Substitutions in a minibinder against a Parvarchaeum VapC9 protein

A helical phenylalanine, touched by the first two helices of the starting binder, marked the site on the VapC9 PIN-like domain-containing protein from Parvarchaeum. Aromatic and aliphatic residues lay nearby, bordered by charged ones. All structures and outcomes here were predicted computationally, and none was tested by experiment.

Target sequence: MNEVVIDTNIMVYCFDNKLDLKVLLDNSLQENFSLVTIKKCMDELIQIKRQDVHKFFLFYGIKIIDFNVYKNTDSSLLEYCKGKKCFLFTEDKDLRNNAIRLGIKTLSLNGRSVKITG

Starting binder, 91 residues: SEEERKEKLNQLEIQFIFLARMFLFKVMGEDQIELDEEAERYAKEMLKAFKEKDFERFLKIAKEAKKKYKGAEKLFKEFVEEQKKLFEEAQ

Modelled complex:
């Protein structure tokens, strides 16, 4: 099963713009998938004072992986995805470019739809 | 066009289900830290009612969810008004 790995900004964006992640991705992906994030991304929600988003996604049922190999969140995301059959869902251009250099497929928002790159 | 209507309906579904999950979160899950499988069932049933353009069935499901988890009457009314607007736009 493919994992869709979500960064912090995607969670905030979808919450703020009333976009349901499961349906959004179901409409764009032809494969079964699971939603995951790393603990650092969940911790960032608290650090930026978005406890509302944090609580909602706990209820929503995203799998949280305790993967803390680097201090930098982007580096931890890249290392988690490296060598796996997954998609990294991000709007950060630098993170996406680095993911592509490592052979990681990425997802990005295109309005209220999803675009695959890589 | 048919393609534009289909895309508009798809966008309304994404918004509808988000609002339904937010309602369920506020009535069922705000004091819980984990997924409530009953909440997931309600969300899926509400989305099905929306796809079938069945507002009466949606309303019955929403009332059931409210009763089971202590309805905030104002929150319920606001939710139903918002979702009714989406049903009308889906016409």
């Amino acid at each position: 099963m493919n994992e869709v790995v979500i960064d912090t900004n995607i969670m905030v964006y979808c919450f703020d713009n009333k976009l349901d992640l499961k349906v959004l991705l179901d409409n764009s992906l032809q494969e079964n998938f699971s939603l995951v994030t790393i603990k650092k991304c969940m911790d960032e929600l608290i650090q930026i004072k978005r406890q509302d988003v944090h609580k909602f996604f706990l209820f929503y049922g995203i799998k949280i992986i305790d993967f803390n190999v680097y201090k930098n969140t982007d580096s931890s995301l890249l290392e988690y995805c490296k060598g796996k059959k997954c998609f990294l869902f991000t709007e950060d251009k630098d993170l996406r470019n680095n993911a592509i250099r490592l052979g990681i497929k990425t997802l990005s928002l295109n309005g209220r739809s999803v675009k695959i790159t890589g | 066009s048919e393609e534009e209507r289909k895309e508009k309906l798809n966008q309304l579904e994404i918004q509808f289900i988000f609002l339904a999950r937010m309602f369920l979160f506020k009535v069922m899950g705000e004091d819980q830290i984990e997924l409530d499988e009953e909440a997931e069932r309600y969300a899926k049933e509400m989305l099905k009612a929306f796809k079938e353009k069945d507002f009466e069935r949606f309303l019955k499901i929403a009332k059931e969810a409210k009763k089971k988890y202590k309805g905030a009457e104002k929150l319920f009314k606001e939710f139903v008004e918002e979702q009714k607007k989406l049903f009308e736009e889906a016409q």

That phenylalanine was the target's Phe59. The binder's first helix laid Ile14, Phe18, Met22 and Phe25 along a surface running from the target's Val23 past Phe15 and Phe56 to Phe59, while binder Arg21 formed a salt bridge with target Asp20. All substitutions were in the binder, and each variant was compared with the current lead, initially the starting design.

Changing leucine 24 to tryptophan and phenylalanine 25 to isoleucine, in the first helix, had a strongly negative predicted effect. Leu24 had grazed the target's Phe59, and Phe25 had rested against its Lys55, Phe56 and Phe59. The variant could not be placed reliably on the target. Either added bulk at 24 or a shorter side chain at 25 may have been responsible.

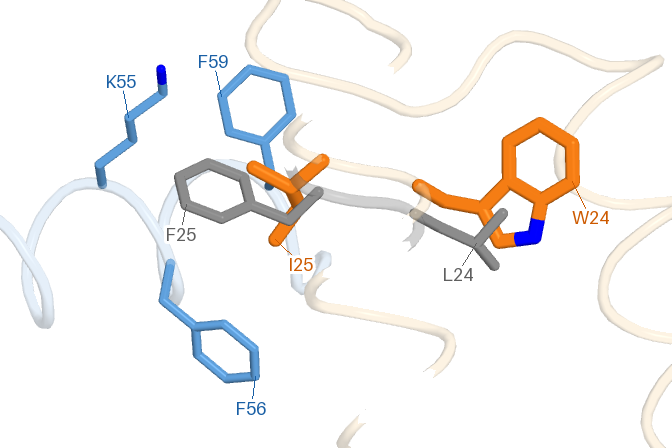
Leucine 24 to tryptophan and phenylalanine 25 to isoleucine near Lys55, Phe56 and Phe59, with old side chains gray, new ones orange and target residues blue. In every panel, a dashed line is a polar contact in that particular model; only those that persist from model to model count as bonds in the text.

With leucine 24 to alanine alone, predicted affinity fell sharply, and again no dependable binding mode emerged. The leucine's faint contact with target Phe59 did not explain so large a loss. It may have supported the binder's own packing in a way that a methyl group could not.

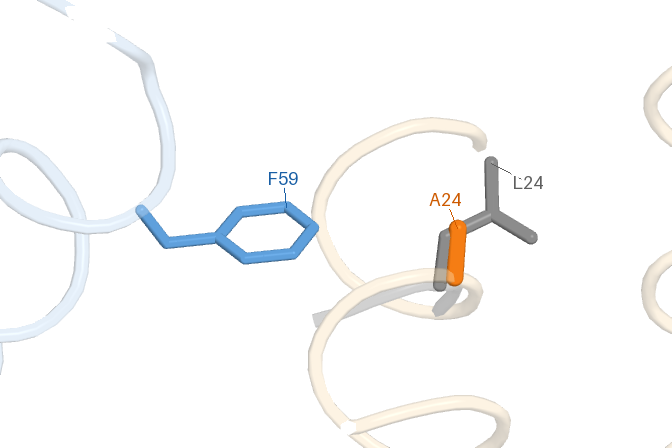
Leucine 24 to alanine, with target Phe59.

Isoleucine 14 to proline in the first helix, with leucine 35 to proline in the following loop, made the design more likely to bind, by the model. Ile14 had contacted the target's Leu19, Asp20, Val23 and Leu24. Pro14 kept Leu19 and Val23 and formed a backbone-to-backbone hydrogen bond with Asp20. Pro35 settled against target Gly61, which the leucine had only brushed, and binder Gln15 replaced Gln11 as the partner of target Arg112. Proline often disturbs helices, but here its compact ring may have allowed a closer approach. Neither substitution could be credited alone, and both entered the current lead.

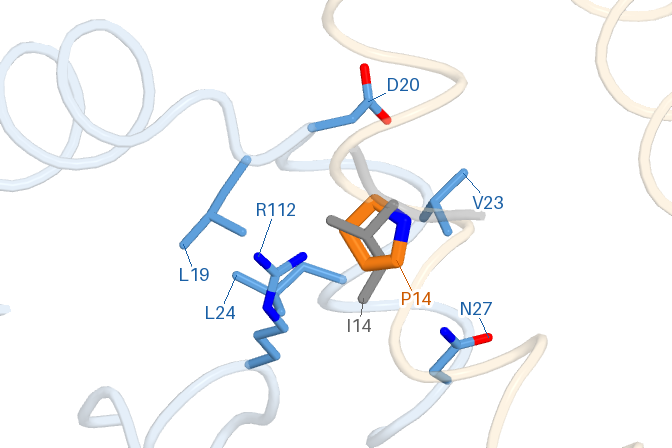
Isoleucine 14 to proline, with target Leu19, Asp20, Val23, Leu24, Asn27 and Arg112.

Computed binding held steady after glutamine 15 to asparagine and phenylalanine 25 to methionine. The shorter amide at 15 exchanged a hydrogen bond to target Arg112 for one to the backbone of target Lys18. Met25 reached the same Lys55, Phe56 and Phe59 as the ring had, suggesting that a flexible nonpolar chain could serve there. Neither was kept.

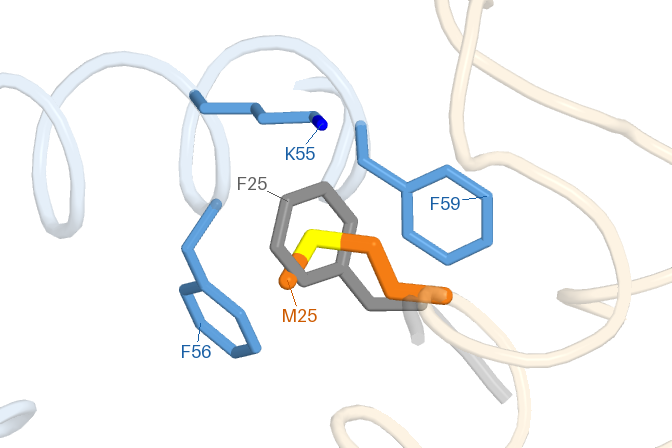
Phenylalanine 25 to methionine, with target Lys55, Phe56 and Phe59.

Predicted affinity rose with isoleucine 17 to glycine in the first helix and isoleucine 33 to leucine in the loop. Ile17 had lain against the target's Asp20 and Val23, whereas glycine scarcely met Asp20. Leu33 retained target Leu58 and added Lys55. Elsewhere, binder Glu13 hydrogen-bonded to target Asn27, binder Leu24 closed on Phe59, and binder Leu47 reached Val23. Removing bulk at 17 may have let the binder reseat, although the leucine's wider reach could also have contributed. This variant became the current lead.

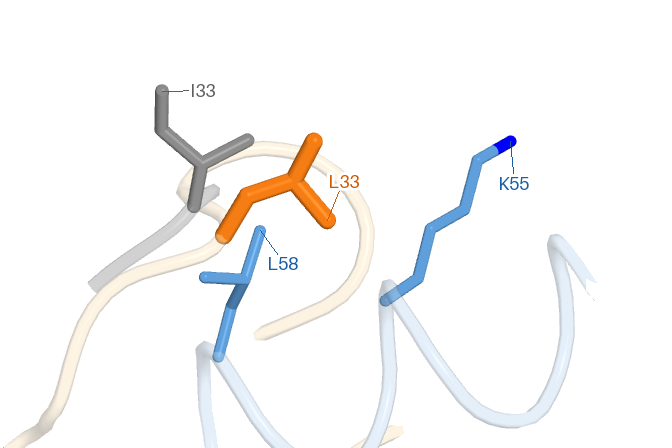
Isoleucine 33 to leucine, with target Lys55 and Leu58.

Glutamate 13 to glutamine, in the first helix, and leucine 33 to histidine had a neutral predicted effect. Gln13 lost the hydrogen bond to target Asn27, and the more polar His33 kept target Leu58 but not Lys55. Neither lost contact therefore seemed essential. The current lead was retained.

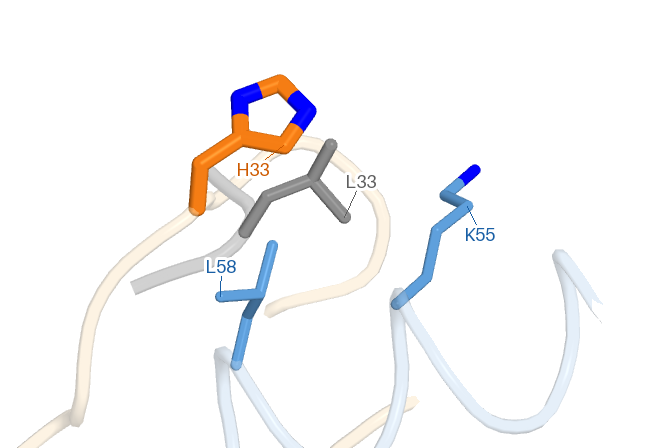
Leucine 33 to histidine, with target Lys55 and Leu58.

When leucine 12 to glutamate in the first helix was combined with alanine 39 to glutamine in the second, computed binding went down. Position 12 remained at the fringe of target Arg112, forming no salt bridge. Gln39 kept the alanine's contact with target Phe59 and hydrogen-bonded to its backbone, but binder Asp36 lost touch with that residue. Crowding at 39 or the loss of a nonpolar side chain at 12 may have outweighed the new bond, and the pair was discarded.

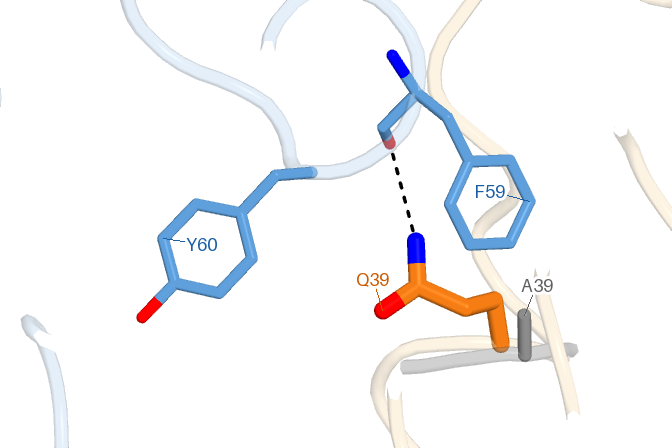
Alanine 39 to glutamine, with target Phe59 and Tyr60.

Serine 1 to glycine left predicted affinity essentially unchanged. Neither residue at this chain end made a lasting contact with the target, and serine stayed.

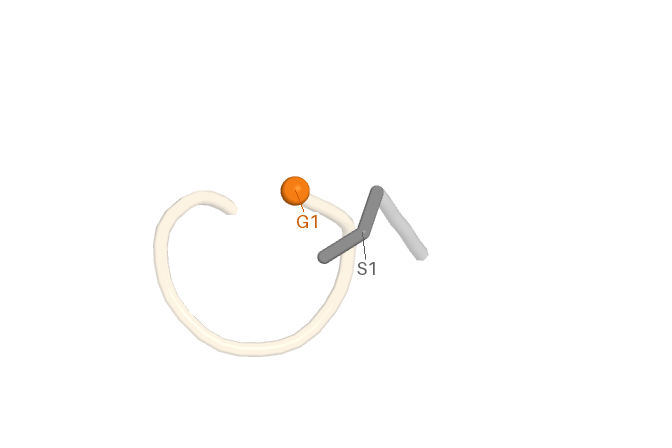
Serine 1 to glycine, with no target residue near enough to be drawn.

For valine 27 to alanine, late in the first helix, the predicted effect was positive. Neither side chain engaged the target, so the gain was presumably indirect. Target Phe59 changed partners, gaining binder Met28 and Gln32 while losing Leu24 and Asp36. Alanine suits helices better than valine does, and it may have adjusted the helix end and adjoining loop. Ala27 joined the current lead.

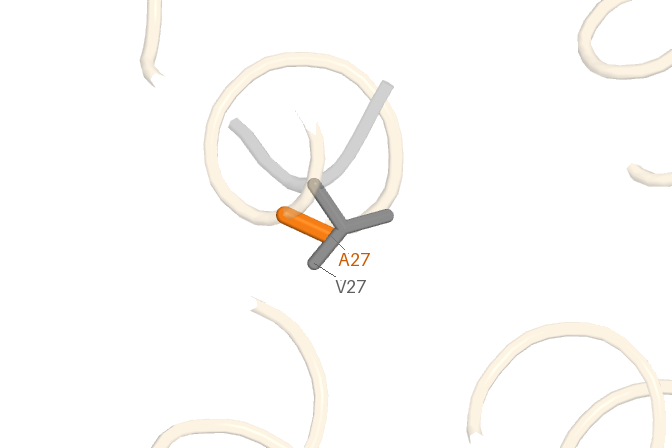
Valine 27 to alanine, with no target residue near enough to be drawn.

Phenylalanine 18 to glutamate made the design far less likely to bind, by the model. From the middle of the first helix, the ring had contacted the target's Phe15, Lys18, Leu19, Asp20 and Phe56. With glutamate, no trustworthy complex was obtained. The substitution probably removed a nonpolar anchor and put a negative charge beside Asp20. Phe18 was retained.

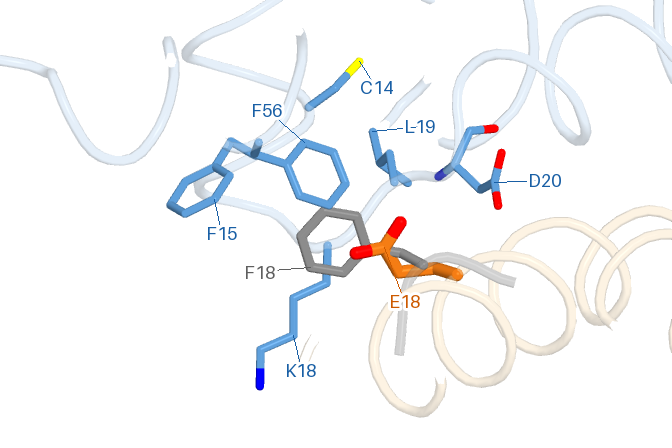
Phenylalanine 18 to glutamate, with target Cys14, Phe15, Lys18, Leu19, Asp20 and Phe56.

After proline 35 to isoleucine, computed binding stayed level. Isoleucine lay against target Gly61 as proline had, suggesting that this loop contact did not require the rigid ring. The proline remained.

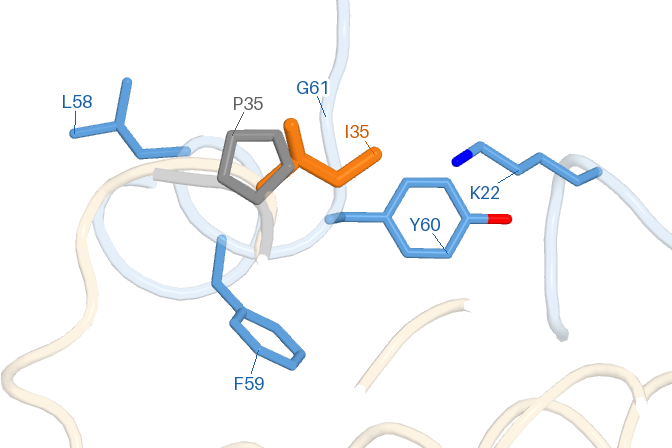
Proline 35 to isoleucine, with target Lys22, Leu58, Phe59, Tyr60 and Gly61.

Methionine 28 to leucine had no appreciable predicted effect and was not adopted. These similarly sized nonpolar side chains both covered target Phe59 from the end of the first helix.

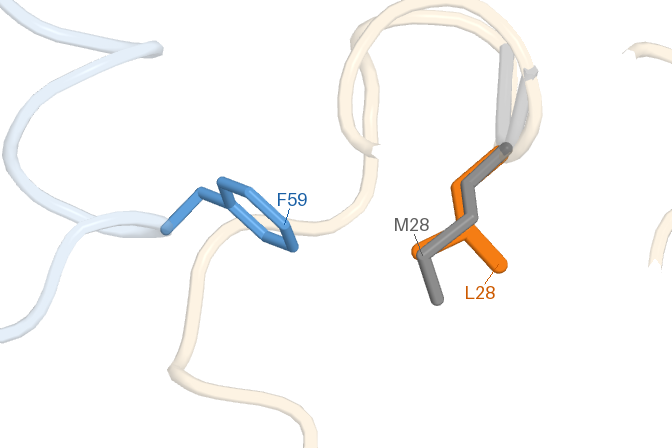
Methionine 28 to leucine, with target Phe59.

Leucine 19 to isoleucine in the first helix, with proline 35 to asparagine, left the design about as likely to bind, by the model. Position 19 gave up a marginal contact with target Lys18, which gained a salt bridge to binder Glu82. Asn35 stayed against target Gly61 and hydrogen-bonded to the backbone of Phe59 and Tyr60, while binder Met28 left Phe59. The polar gains may have been offset by lost packing or the cost of displacing water. The current lead stood.

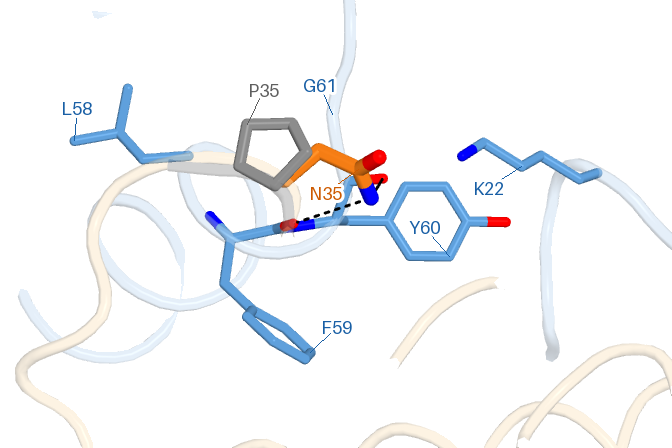
Proline 35 to asparagine, with target Lys22, Leu58, Phe59, Tyr60 and Gly61.

Predicted affinity hardly moved with phenylalanine 25 to tryptophan. The larger ring met the same target residues, Lys55, Phe56 and Phe59, but binder Arg21 lost Phe56 and binder Met28 lost Phe59. The extra bulk was apparently accommodated at the expense of neighboring contacts, and it was not carried forward.

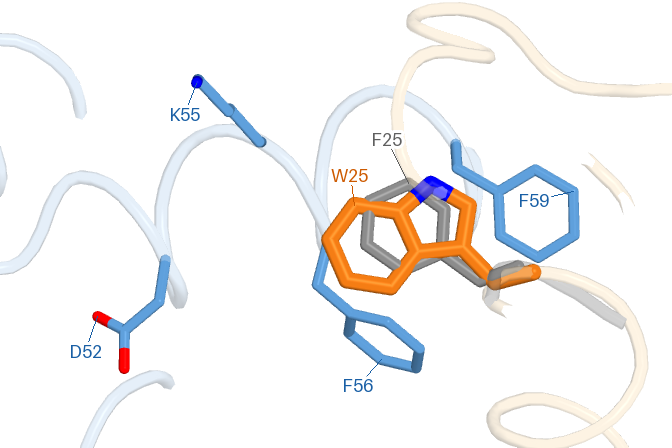
Phenylalanine 25 to tryptophan, with target Asp52, Lys55, Phe56 and Phe59.

Methionine 22 to glutamate and leucine 24 to valine together left computed binding much as it was. Glu22 traded nonpolar contacts with the target's Phe15 and Phe56 for a salt bridge to its Lys18, and Val24 sat more firmly against Phe59 than the leucine had. Valine may have preserved branched nonpolar bulk that alanine lacked. Compensation between the substitutions could not be excluded, and neither was kept.

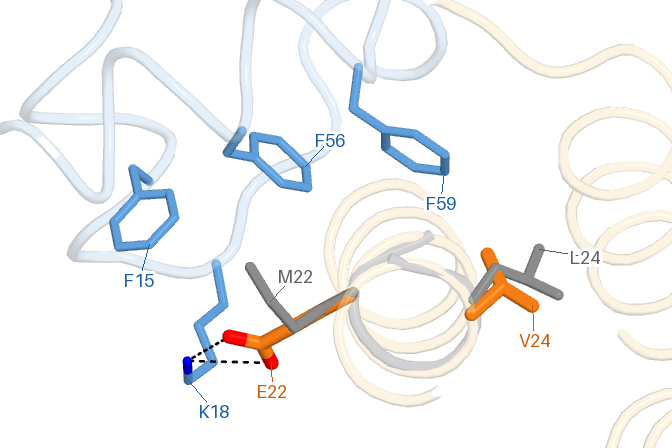
Methionine 22 to glutamate and leucine 24 to valine, with target Phe15, Lys18, Phe56 and Phe59.

With phenylalanine 25 to tyrosine and glutamate 40 to arginine, in the second helix, computed binding went down steeply. Tyr25 kept the ring's target partners, but binder Gln32 lost Phe59 and binder Leu33 lost Lys55 and Leu58. Glu40, initially salt-bridged to target Lys22, had been only just within its reach in the current lead, and Arg40 made no stable contact. The tyrosine hydroxyl may have displaced the loop, or Lys22 may have repelled the arginine. Both substitutions were dropped.

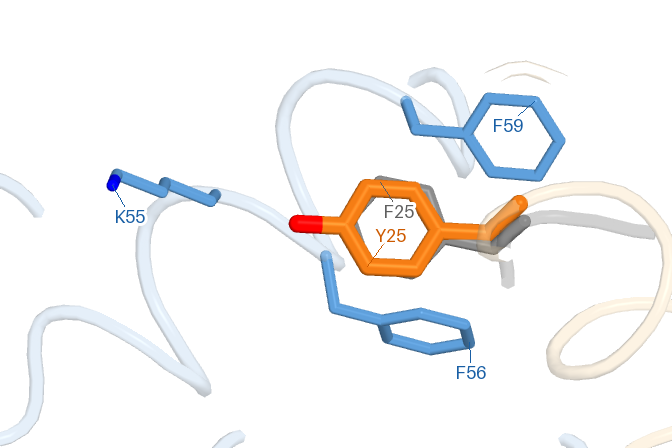
Phenylalanine 25 to tyrosine, with target Lys55, Phe56 and Phe59.

The best design overall was the valine 27 to alanine variant, which also carried Pro14, Gly17, Leu33 and Pro35. Its interface was modelled with confidence, and its predicted affinity was far above that of the starting design.

Final binder: SEEERKEKLNQLEPQFGFLARMFLFKAMGEDQLEPDEEAERYAKEMLKAFKEKDFERFLKIAKEAKKKYKGAEKLFKEFVEEQKKLFEEAQ

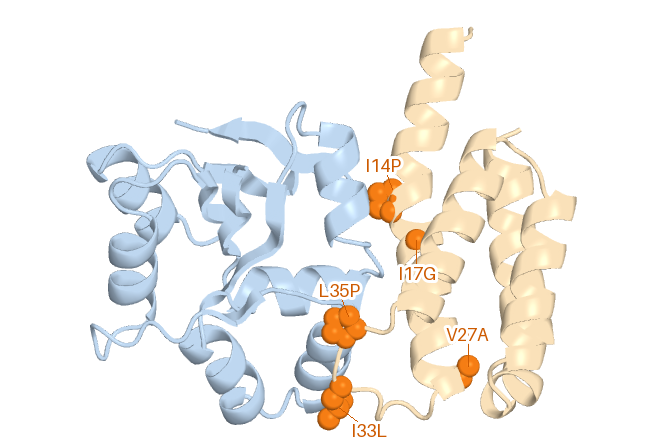
The final complex, with the target pale blue, the binder pale orange and side chains differing from the start as orange spheres.

The predictions favored a largely nonpolar helix face, anchored by binder Phe18 against the target's Phe15, Leu19 and Phe56. A large nonpolar residue at binder position 25, whether phenylalanine, methionine or tryptophan, suited target Lys55, Phe56 and Phe59. Binder Met28, Gln32 and Ala39 also surrounded Phe59, and position 24 appeared to need a medium-sized branched side chain. Binder Arg21 paired with target Asp20, although it was never varied. Compact residues at 14, 17 and 27 accompanied the gains, with only Ala27 tested alone, while loop positions 33 and 35 accepted both polar and nonpolar side chains.

The predictions argued against glutamate at binder position 18 and alanine at 24, and against the pairs Trp24 with Ile25, Glu12 with Gln39, and Tyr25 with Arg40, whose members were not separated. Added hydrogen bonds and salt bridges did not reliably raise predicted affinity, so the results favored preserving the nonpolar contacts and refining the fit around them.